Editing a nanobody against Alba

The target was the DNA/RNA-binding protein Alba from a Thermoplasmata archaeon.

Target sequence: MTPRGGDDRPEIAYRETPTGHPIVFIGQKPTMTYVFQLVAQLHSGAGAVIVKARGNAIGKAVDVVEVVRRRLLQGQVTIGPISIDTERLTNRDGRDANVSSITISVARTASEPAPPAPPK

Starting nanobody, numbered sequentially along the chain: QVQLVESGGGPVEAGGSLRLSCAASGRITDDYAFAWFRQAPGKEREFLSVLILKYDIASIADSVKGRFTMSRDPAKITVYLQMNGLKPEDTAVYYCAAMDLDSDEDSDDGDDDLDWGQGTQVTVSS

In silico complex, binder last:
């Protein structure tokens, strides 16, 4: 469990994310933290992992997924579906804010044959 | 910060095996991940494997799956890369890296967040 900065998480009063796949929430930790977590979750038998981020973490979420796809697990993952949304969240000051969010599904490919030498 | 020392590299005939070791010292918690990379001359560094201590789960890049296995000694902070069926294209400097997954620091490309060993040369002759 990754600690967050106290109780500043905005309240969500909209919908529940479906369960059944692990979720990697992108926060303030280094990019490689989430990269390694995503790789581990993909290999632990889940087959698919949901990467989610809000606000200024959205760019990092894309970076995390692309590092895994391009550098660590070339040819072994498929990206999608991707969705974007607006979430109405209450900050710790009690004021509501609209925050953009992204949800990226990352799945291992079904194939197990050894690929050719990966491109750089 | 942790210190990492790789060992076990050297010359080996094609088809042979080597076991690389990475001895770690410093403040190591269960929130650490260890990784192996390699870099052949004139090429970019290639990710090989990662082991996350908290989950005790190792992942291996497809390019070496079935031939390389990452593991650790549960009694020591030492991680291993077992390399079987070695080929001349496996010739490279092999690096151990470590990262505290609970770190607050962020990096644009990710490599700056890792503690790196000095590397150990593996040379596979035909």
């Amino acid at each position: 469990m990754t600690p967050r900065g106290g109780d500043d998480r905005p309240e969500i009063a909209y919908r529940e994310t479906p369960t059944g796949h692990p979720i990697v929430f992108i926060g303030q930790k280094p990019t490689m933290t989430y990269v390694f977590q995503l790789v581990a979750q993909l290999h632990s038998g889940a087959g698919a992992v949901i990467v989610k981020a809000r606000g200024n973490a959205i760019g990092k979420a894309v970076d995390v997924v692309e590092v895994v796809r391009r550098r660590l697990l070339q040819g072994q993952v498929t990206i999608g579906p991707i969705s974007i949304d607006t979430e109405r969240l209450t900050n710790r000051d009690g004021r509501d804010a609209n925050v953009s969010s992204i949800t990226i599904s990352v799945a291992r490919t079904a194939s197990e044959p050894a690929p050719p030498a990966p491109p750089k | 910060q942790v210190q990492l020392v790789e060992s076990g590299g050297g010359p080996v005939e094609a088809g042979g095996s080597l076991r690389l070791s990475c001895a770690a010292s410093g403040r190591i918690t269960d929130d650490y991940a260890f990784a192996w990379f390699r870099q052949a001359p004139g090429k970019e560094r290639e990710f090989l494997s990662v082991l996350i201590l908290k989950y005790d789960i190792a992942s291996i890049a497809d390019s070496v799956k079935g031939r390389f296995t990452m593991s650790r000694d549960p009694a020591k902070i030492t991680v291993y890369l077992q390399m079987n069926g070695l080929k001349p294209e496996d010739t490279a400097v092999y690096y151990c890296a470590a990262m505290d997954l609970d770190s607050d620091e962020d990096s644009d490309d990710g490599d700056d967040d890792l503690d790196w060993g000095q590397g150990t040369q593996v040379t596979v002759s035909s």

Nothing was measured in the laboratory: every structure and outcome was a computed prediction.

The first trial made the edit p.Ala35Tyr in the binder's CDR1, where alanine only grazed target Phe36. Predicted binding was weaker, and the starting design remained the baseline. No reliable pose emerged, possibly because tyrosine was too large for the space beside Phe36.

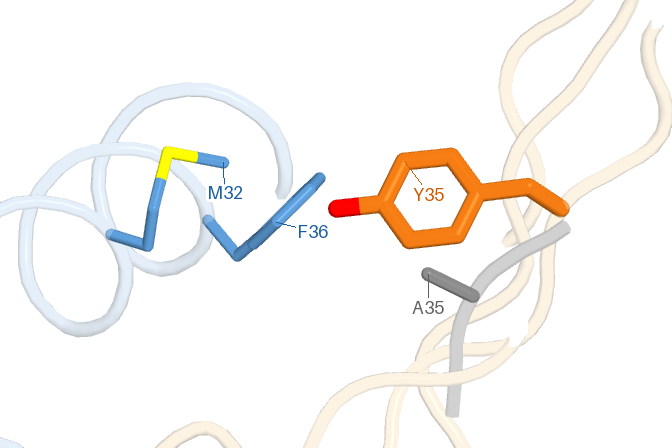
The edit p.Ala35Tyr near target Met32 and Phe36, with the old side chain gray, the new one orange and target residues blue. In every panel, a dashed line is a polar contact in that particular model; some don't hold up in repeat predictions, and the text doesn't count them.

Trial 2 combined p.Val50Tyr + p.Met99Asn. Val50 in CDR2 lay against target Phe36, while Met99 in CDR3 touched target Pro30, Met32, Thr33 and Phe36. Predicted binding was essentially unchanged, so the baseline stayed. In a different pose, Tyr50 still met Phe36, but Asn99 reached only Met32. The rearrangement may have offset the lost methionine contacts.

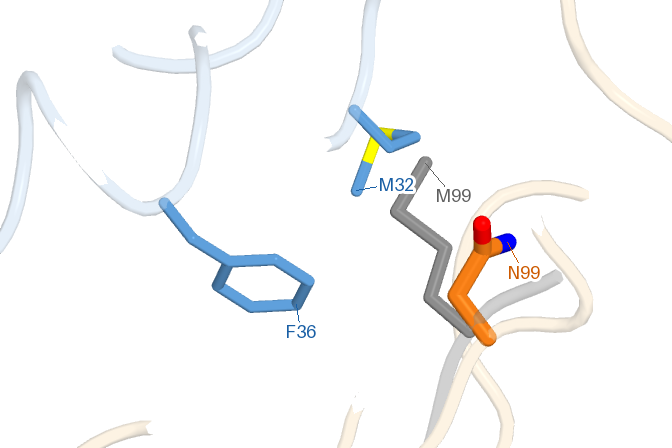
The edit p.Met99Asn near target Met32 and Phe36, with the old binder laid onto the new pose.

Trial 3 tested p.Val50Leu + p.Ile52Met in CDR2. Both original residues touched target Phe36, and Ile52 also reached target Ala40. The calculation disfavored the pair, which was dropped. The binder could not be placed with confidence. Since both replacements were hydrophobic, shape may have mattered more than polarity.

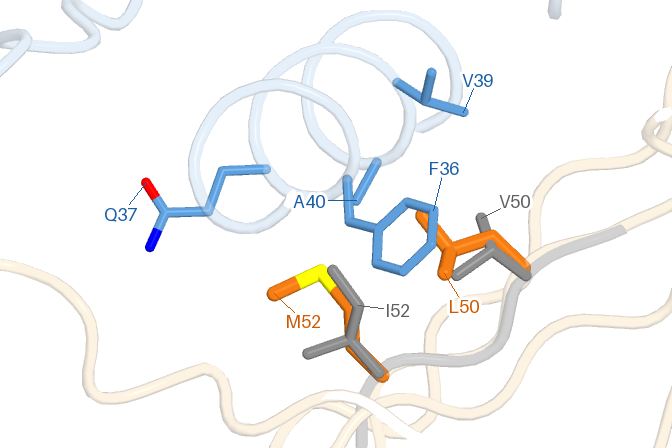
The edits p.Val50Leu + p.Ile52Met laid onto the earlier pose, near target Phe36, Gln37, Val39 and Ala40.

Trial 4 introduced p.Tyr55Leu + p.Gly110Pro, in CDR2 and CDR3 respectively, where neither residue had a steady target contact. This variant was more likely to bind, by the model, and became the baseline. Leu55 remained unengaged, but Pro110 settled against target Met32. The pose shifted, adding salt bridges from binder Asp62 and Asp111 to target Arg108 and Arg71, respectively, and a backbone hydrogen bond from binder Leu101 to target Thr33. Proline may have stiffened the loop while supplying nonpolar surface, although its effect was not isolated.

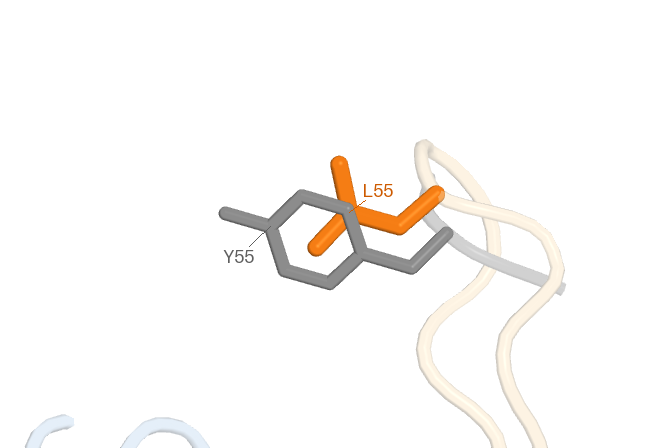
The edit p.Tyr55Leu, with no target residue close enough to draw.

Trial 5 applied p.Asp56Asn + p.Met99Ile. Asp56 in CDR2 had no consistent partner, whereas Met99 touched target Pro30, Met32, Thr33 and Phe36. The pair was predicted to boost binding and was carried forward. Ile99 kept those contacts except Thr33, and binder Asp113 gained a hydrogen bond to the backbone of target Thr31. The less flexible isoleucine may have seated CDR3 better, but removing a charge at position 56 could also have contributed.

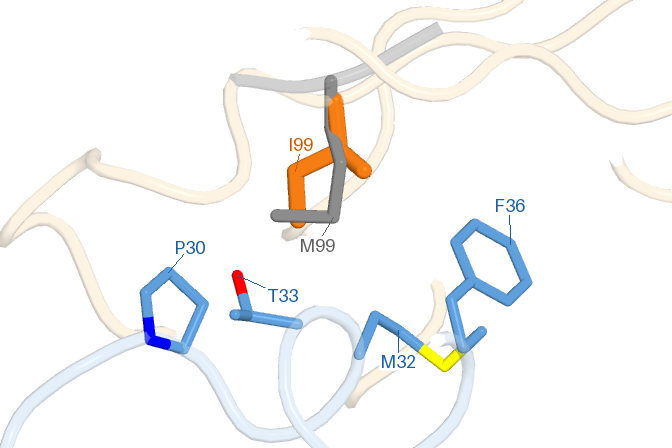
The edit p.Met99Ile among target Pro30, Met32, Thr33 and Phe36.

In trial 6, p.Asp102Thr + p.Asp111Phe replaced CDR3 residues that formed salt bridges with target Lys29 and Arg71, respectively. The calculation showed no clear preference, and the baseline stood. Thr102 lost contact, while Phe111 lay against target Met32, Arg71 and Leu72. Binder Asp109 took over the bridge to Arg71 and binder Ala33 met target Phe36, but binder Ile99, Ser103 and Asp113 left target Pro30. Gains and losses apparently balanced.

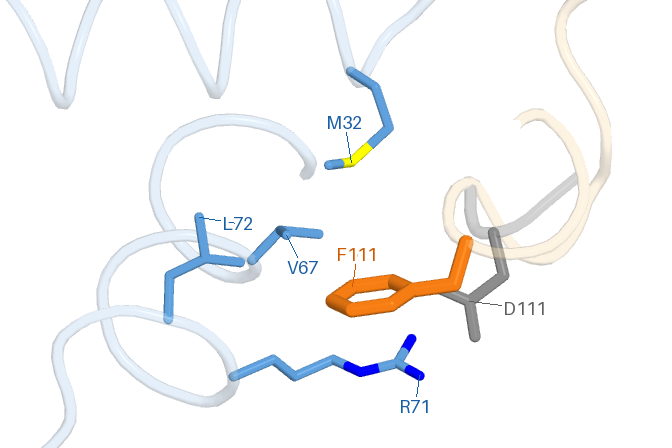
The edit p.Asp111Phe near target Met32, Val67, Arg71 and Leu72.

Trial 7 made p.Ser103His in CDR3, where serine rested on target Pro30. By the model, the variant was less likely to bind, and it was set aside. His103 still touched Pro30, but the backbone hydrogen bond from binder Leu101 to target Thr33 disappeared, suggesting that the larger ring disturbed the neighboring loop.

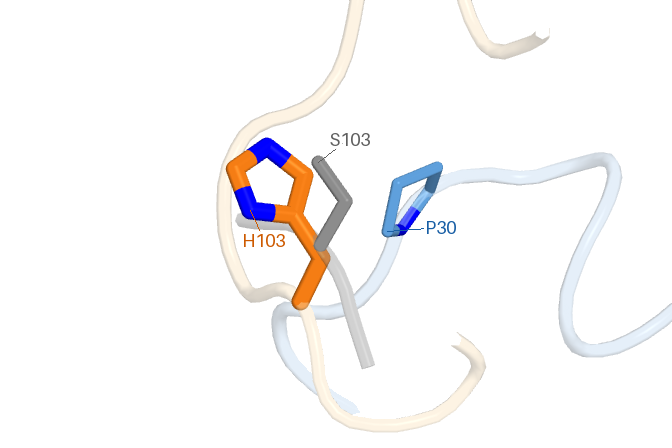
The edit p.Ser103His beside target Pro30.

Trial 8 paired p.Ile52Phe + p.Ile57Val in CDR2. In this baseline, Ile52 only brushed target Tyr14, Phe36 and Ala40, and Ile57 just reached Ala40. Predicted binding was stronger, and both edits were kept. Phe52 pressed against Phe36 and Ala40, Val57 had no steady contact, and the binder's framework Phe47 also met Phe36. An aromatic ring plausibly covered this hydrophobic helix face more fully, although the gain belonged to the pair.

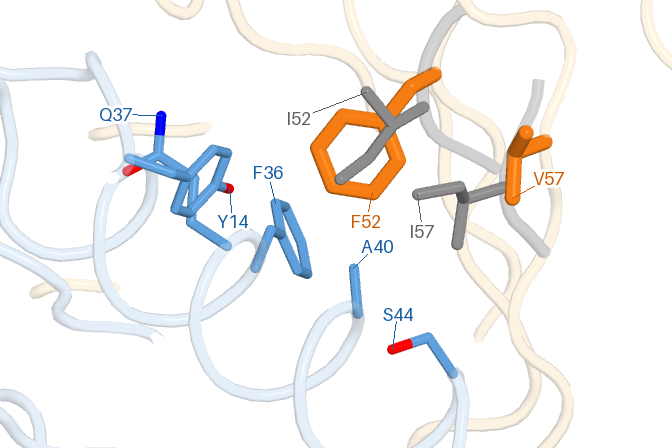
The edits p.Ile52Phe + p.Ile57Val near target Tyr14, Phe36, Gln37, Ala40 and Ser44.

Trial 9 tested p.Ser103Phe + p.Asp106Leu in CDR3. Both original residues touched target Pro30. Asp106 also hydrogen-bonded to the backbone and side chain of target Thr31 and formed a salt bridge with target Lys60. The calculation strongly disfavored the variant, leaving the baseline in place. No dependable pose was found. Leucine could not supply aspartate's polar bonds, and bulk at position 103 may have added to the damage.

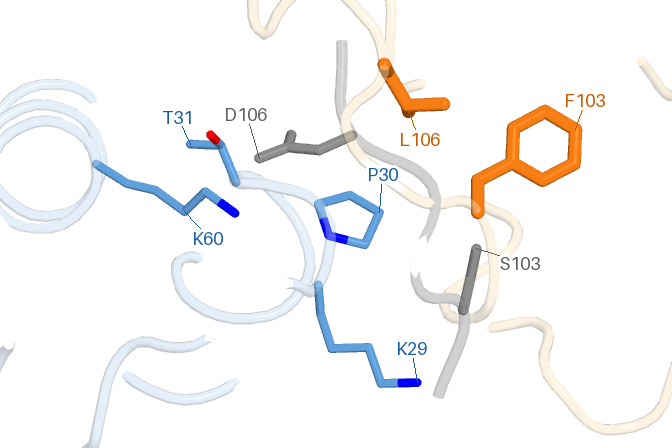
The edits p.Ser103Phe + p.Asp106Leu near target Lys29, Pro30, Thr31 and Lys60.

Trial 10 made p.Glu105Trp at a CDR3 residue that merely skimmed target Pro30. The edit was predicted to diminish binding greatly and was discarded. The resulting pose was uncertain, and glutamate's slight contact did not explain so large a loss. Tryptophan may have crowded the target or altered the loop's shape.

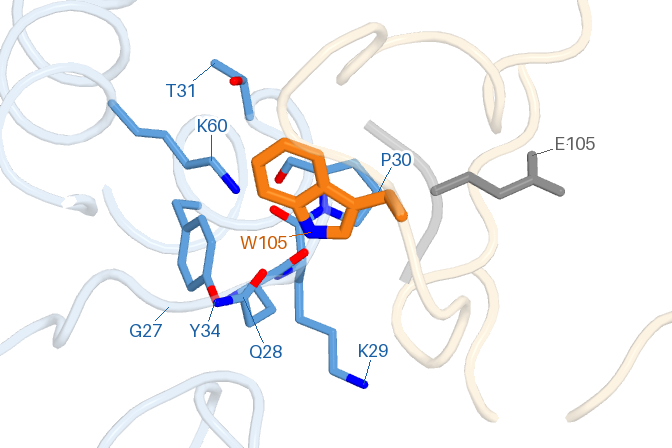
The edit p.Glu105Trp laid onto the earlier pose, near target Gly27 through Thr31, Tyr34 and Lys60.

Trial 11 combined p.Ser103Thr + p.Asp113Phe in CDR3. Ser103 touched target Pro30, while Asp113 lay against target Pro30 and Met32 and hydrogen-bonded to the backbone of target Thr31 and Met32. Predicted binding was far weaker, so neither edit was kept. Thr103 scarcely reached Pro30, and Phe113 had no stable contact. As the pose shifted, binder Ala35 and Phe47 left target Phe36. Phe47 also traded target Leu72 for Ala40 and His43, and binder Ala61 met that histidine. Losing the carboxylate probably loosened an anchor, though threonine's share was unresolved.

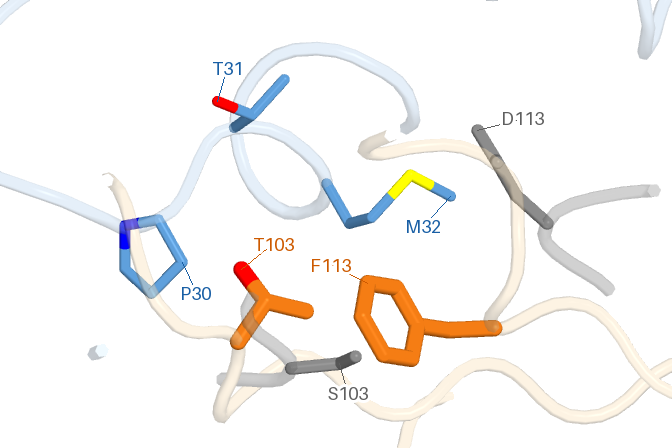
The edits p.Ser103Thr + p.Asp113Phe near target Pro30, Thr31 and Met32, with the old binder laid onto the new pose.

Trial 12 applied p.Leu55Asn in CDR2, where leucine had no steady target contact. The edit was favored by the calculation and entered the baseline. Asn55 had no steady partner either, so contacts did not explain the gain. A polar side chain may simply have suited a position away from the interface.

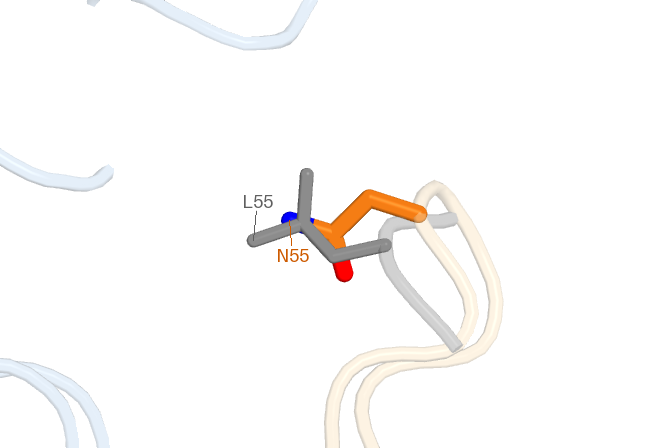
The edit p.Leu55Asn, with no target residue near enough to show.

Trial 13 introduced p.Asp111Gln + p.Asp113Val. Asp111 formed the salt bridge to target Arg71, and Asp113 held the target segment from Pro30 to Met32. The model made this variant much less likely to bind, and the baseline stayed. Gln111 hydrogen-bonded to Arg71 and touched Met32, whereas Val113 lost contact. Because replacing Asp111 had been tolerated in trial 6, valine's inability to make side-chain hydrogen bonds was the likelier cause.

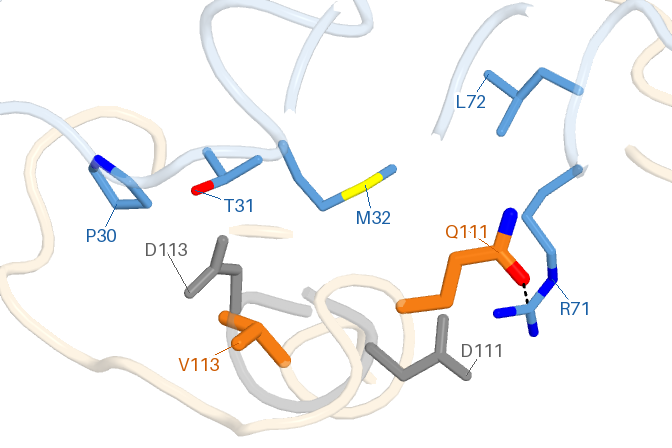
The edits p.Asp111Gln + p.Asp113Val near target Pro30, Thr31, Met32, Arg71 and Leu72.

In trial 14, p.Val50Ser + p.Ser59Asp changed CDR2 residues resting on target Phe36 and His43, respectively. The pair was predicted to diminish binding sharply and was dropped. Both contacts survived, but the pose shifted. Binder Ile99 left target Pro30, and binder Leu101 and Asp113 lost their hydrogen bonds to target Thr33 and Met32, respectively. Added polarity or charge against the helix may have pulled CDR3 out of register.

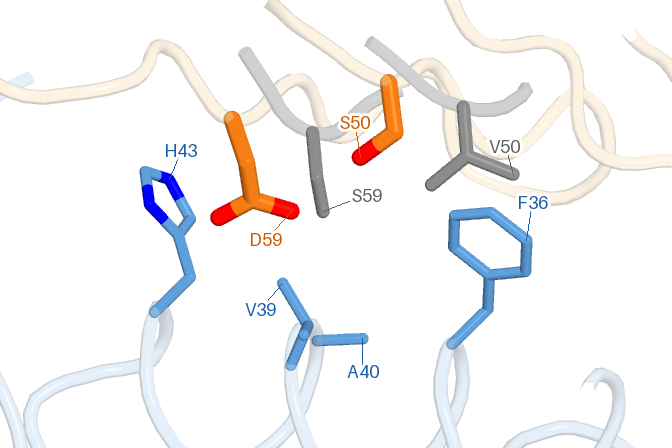
The edits p.Val50Ser + p.Ser59Asp near target Phe36, Val39, Ala40 and His43.

Trial 15 tested p.Ser59Gln + p.Asp113Arg. Ser59 touched target His43, and Asp113 gripped the target from Pro30 to Met32. Predicted binding was much weaker, and the baseline was retained. The model gave no trustworthy pose. A long, positive arginine was probably unsuited to a site where aspartate had accepted backbone hydrogen bonds, although Gln59 may also have interfered.

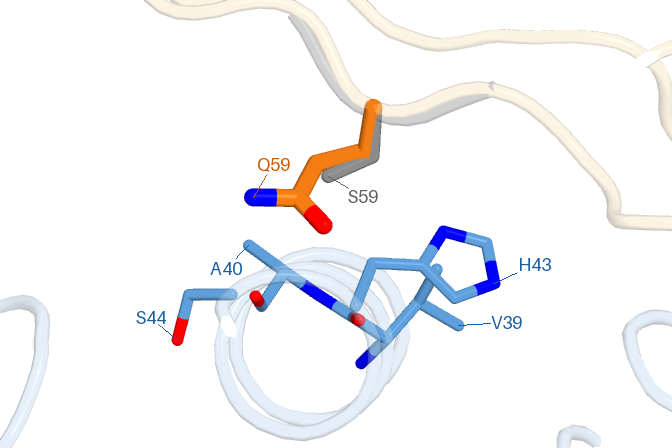
The edit p.Ser59Gln laid onto the earlier pose, near target Val39, Ala40, His43 and Ser44.

The best design came from trial 12 and differed from the start by p.Ile52Phe + p.Tyr55Asn + p.Asp56Asn + p.Ile57Val + p.Met99Ile + p.Gly110Pro. Its interface was confidently modelled, and its predicted binding was far stronger than that of the starting design.

Final sequence: QVQLVESGGGPVEAGGSLRLSCAASGRITDDYAFAWFRQAPGKEREFLSVLFLKNNVASIADSVKGRFTMSRDPAKITVYLQMNGLKPEDTAVYYCAAIDLDSDEDSDDPDDDLDWGQGTQVTVSS

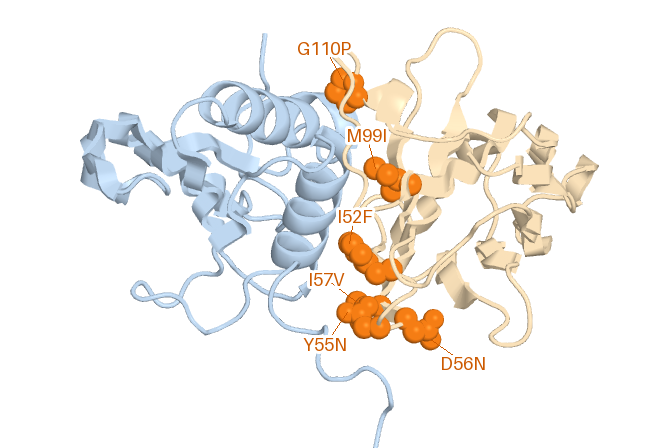
The final complex, with the target pale blue, the binder pale orange and side chains that differ from the start as orange spheres.

Overall, the predictions favored a hydrophobic cover over target Met32, Phe36 and their helical neighbors. The binder supplied it with a small Ala35, aromatic Phe47 and Phe52, and aliphatic Val50, Ile99, Pro110 and Leu114. They also favored a polar grip on target Pro30 through Thr33, made by the binder's Asp106 and Asp113 carboxylates, its Leu101 backbone and a small Ser103. Salt bridges from binder Asp62, Asp102 and Asp111 completed the interface, though the latter two could be replaced together without clear cost. Outside the interface, asparagine was preferred to leucine at binder position 55.

The predictions argued against bulky rings at binder positions 35, 103 and 105. On evidence from paired edits only, they also argued against replacing Asp106 or Asp113, combining Leu50 with Met52, or combining a polar residue at 50 with an acid at 59.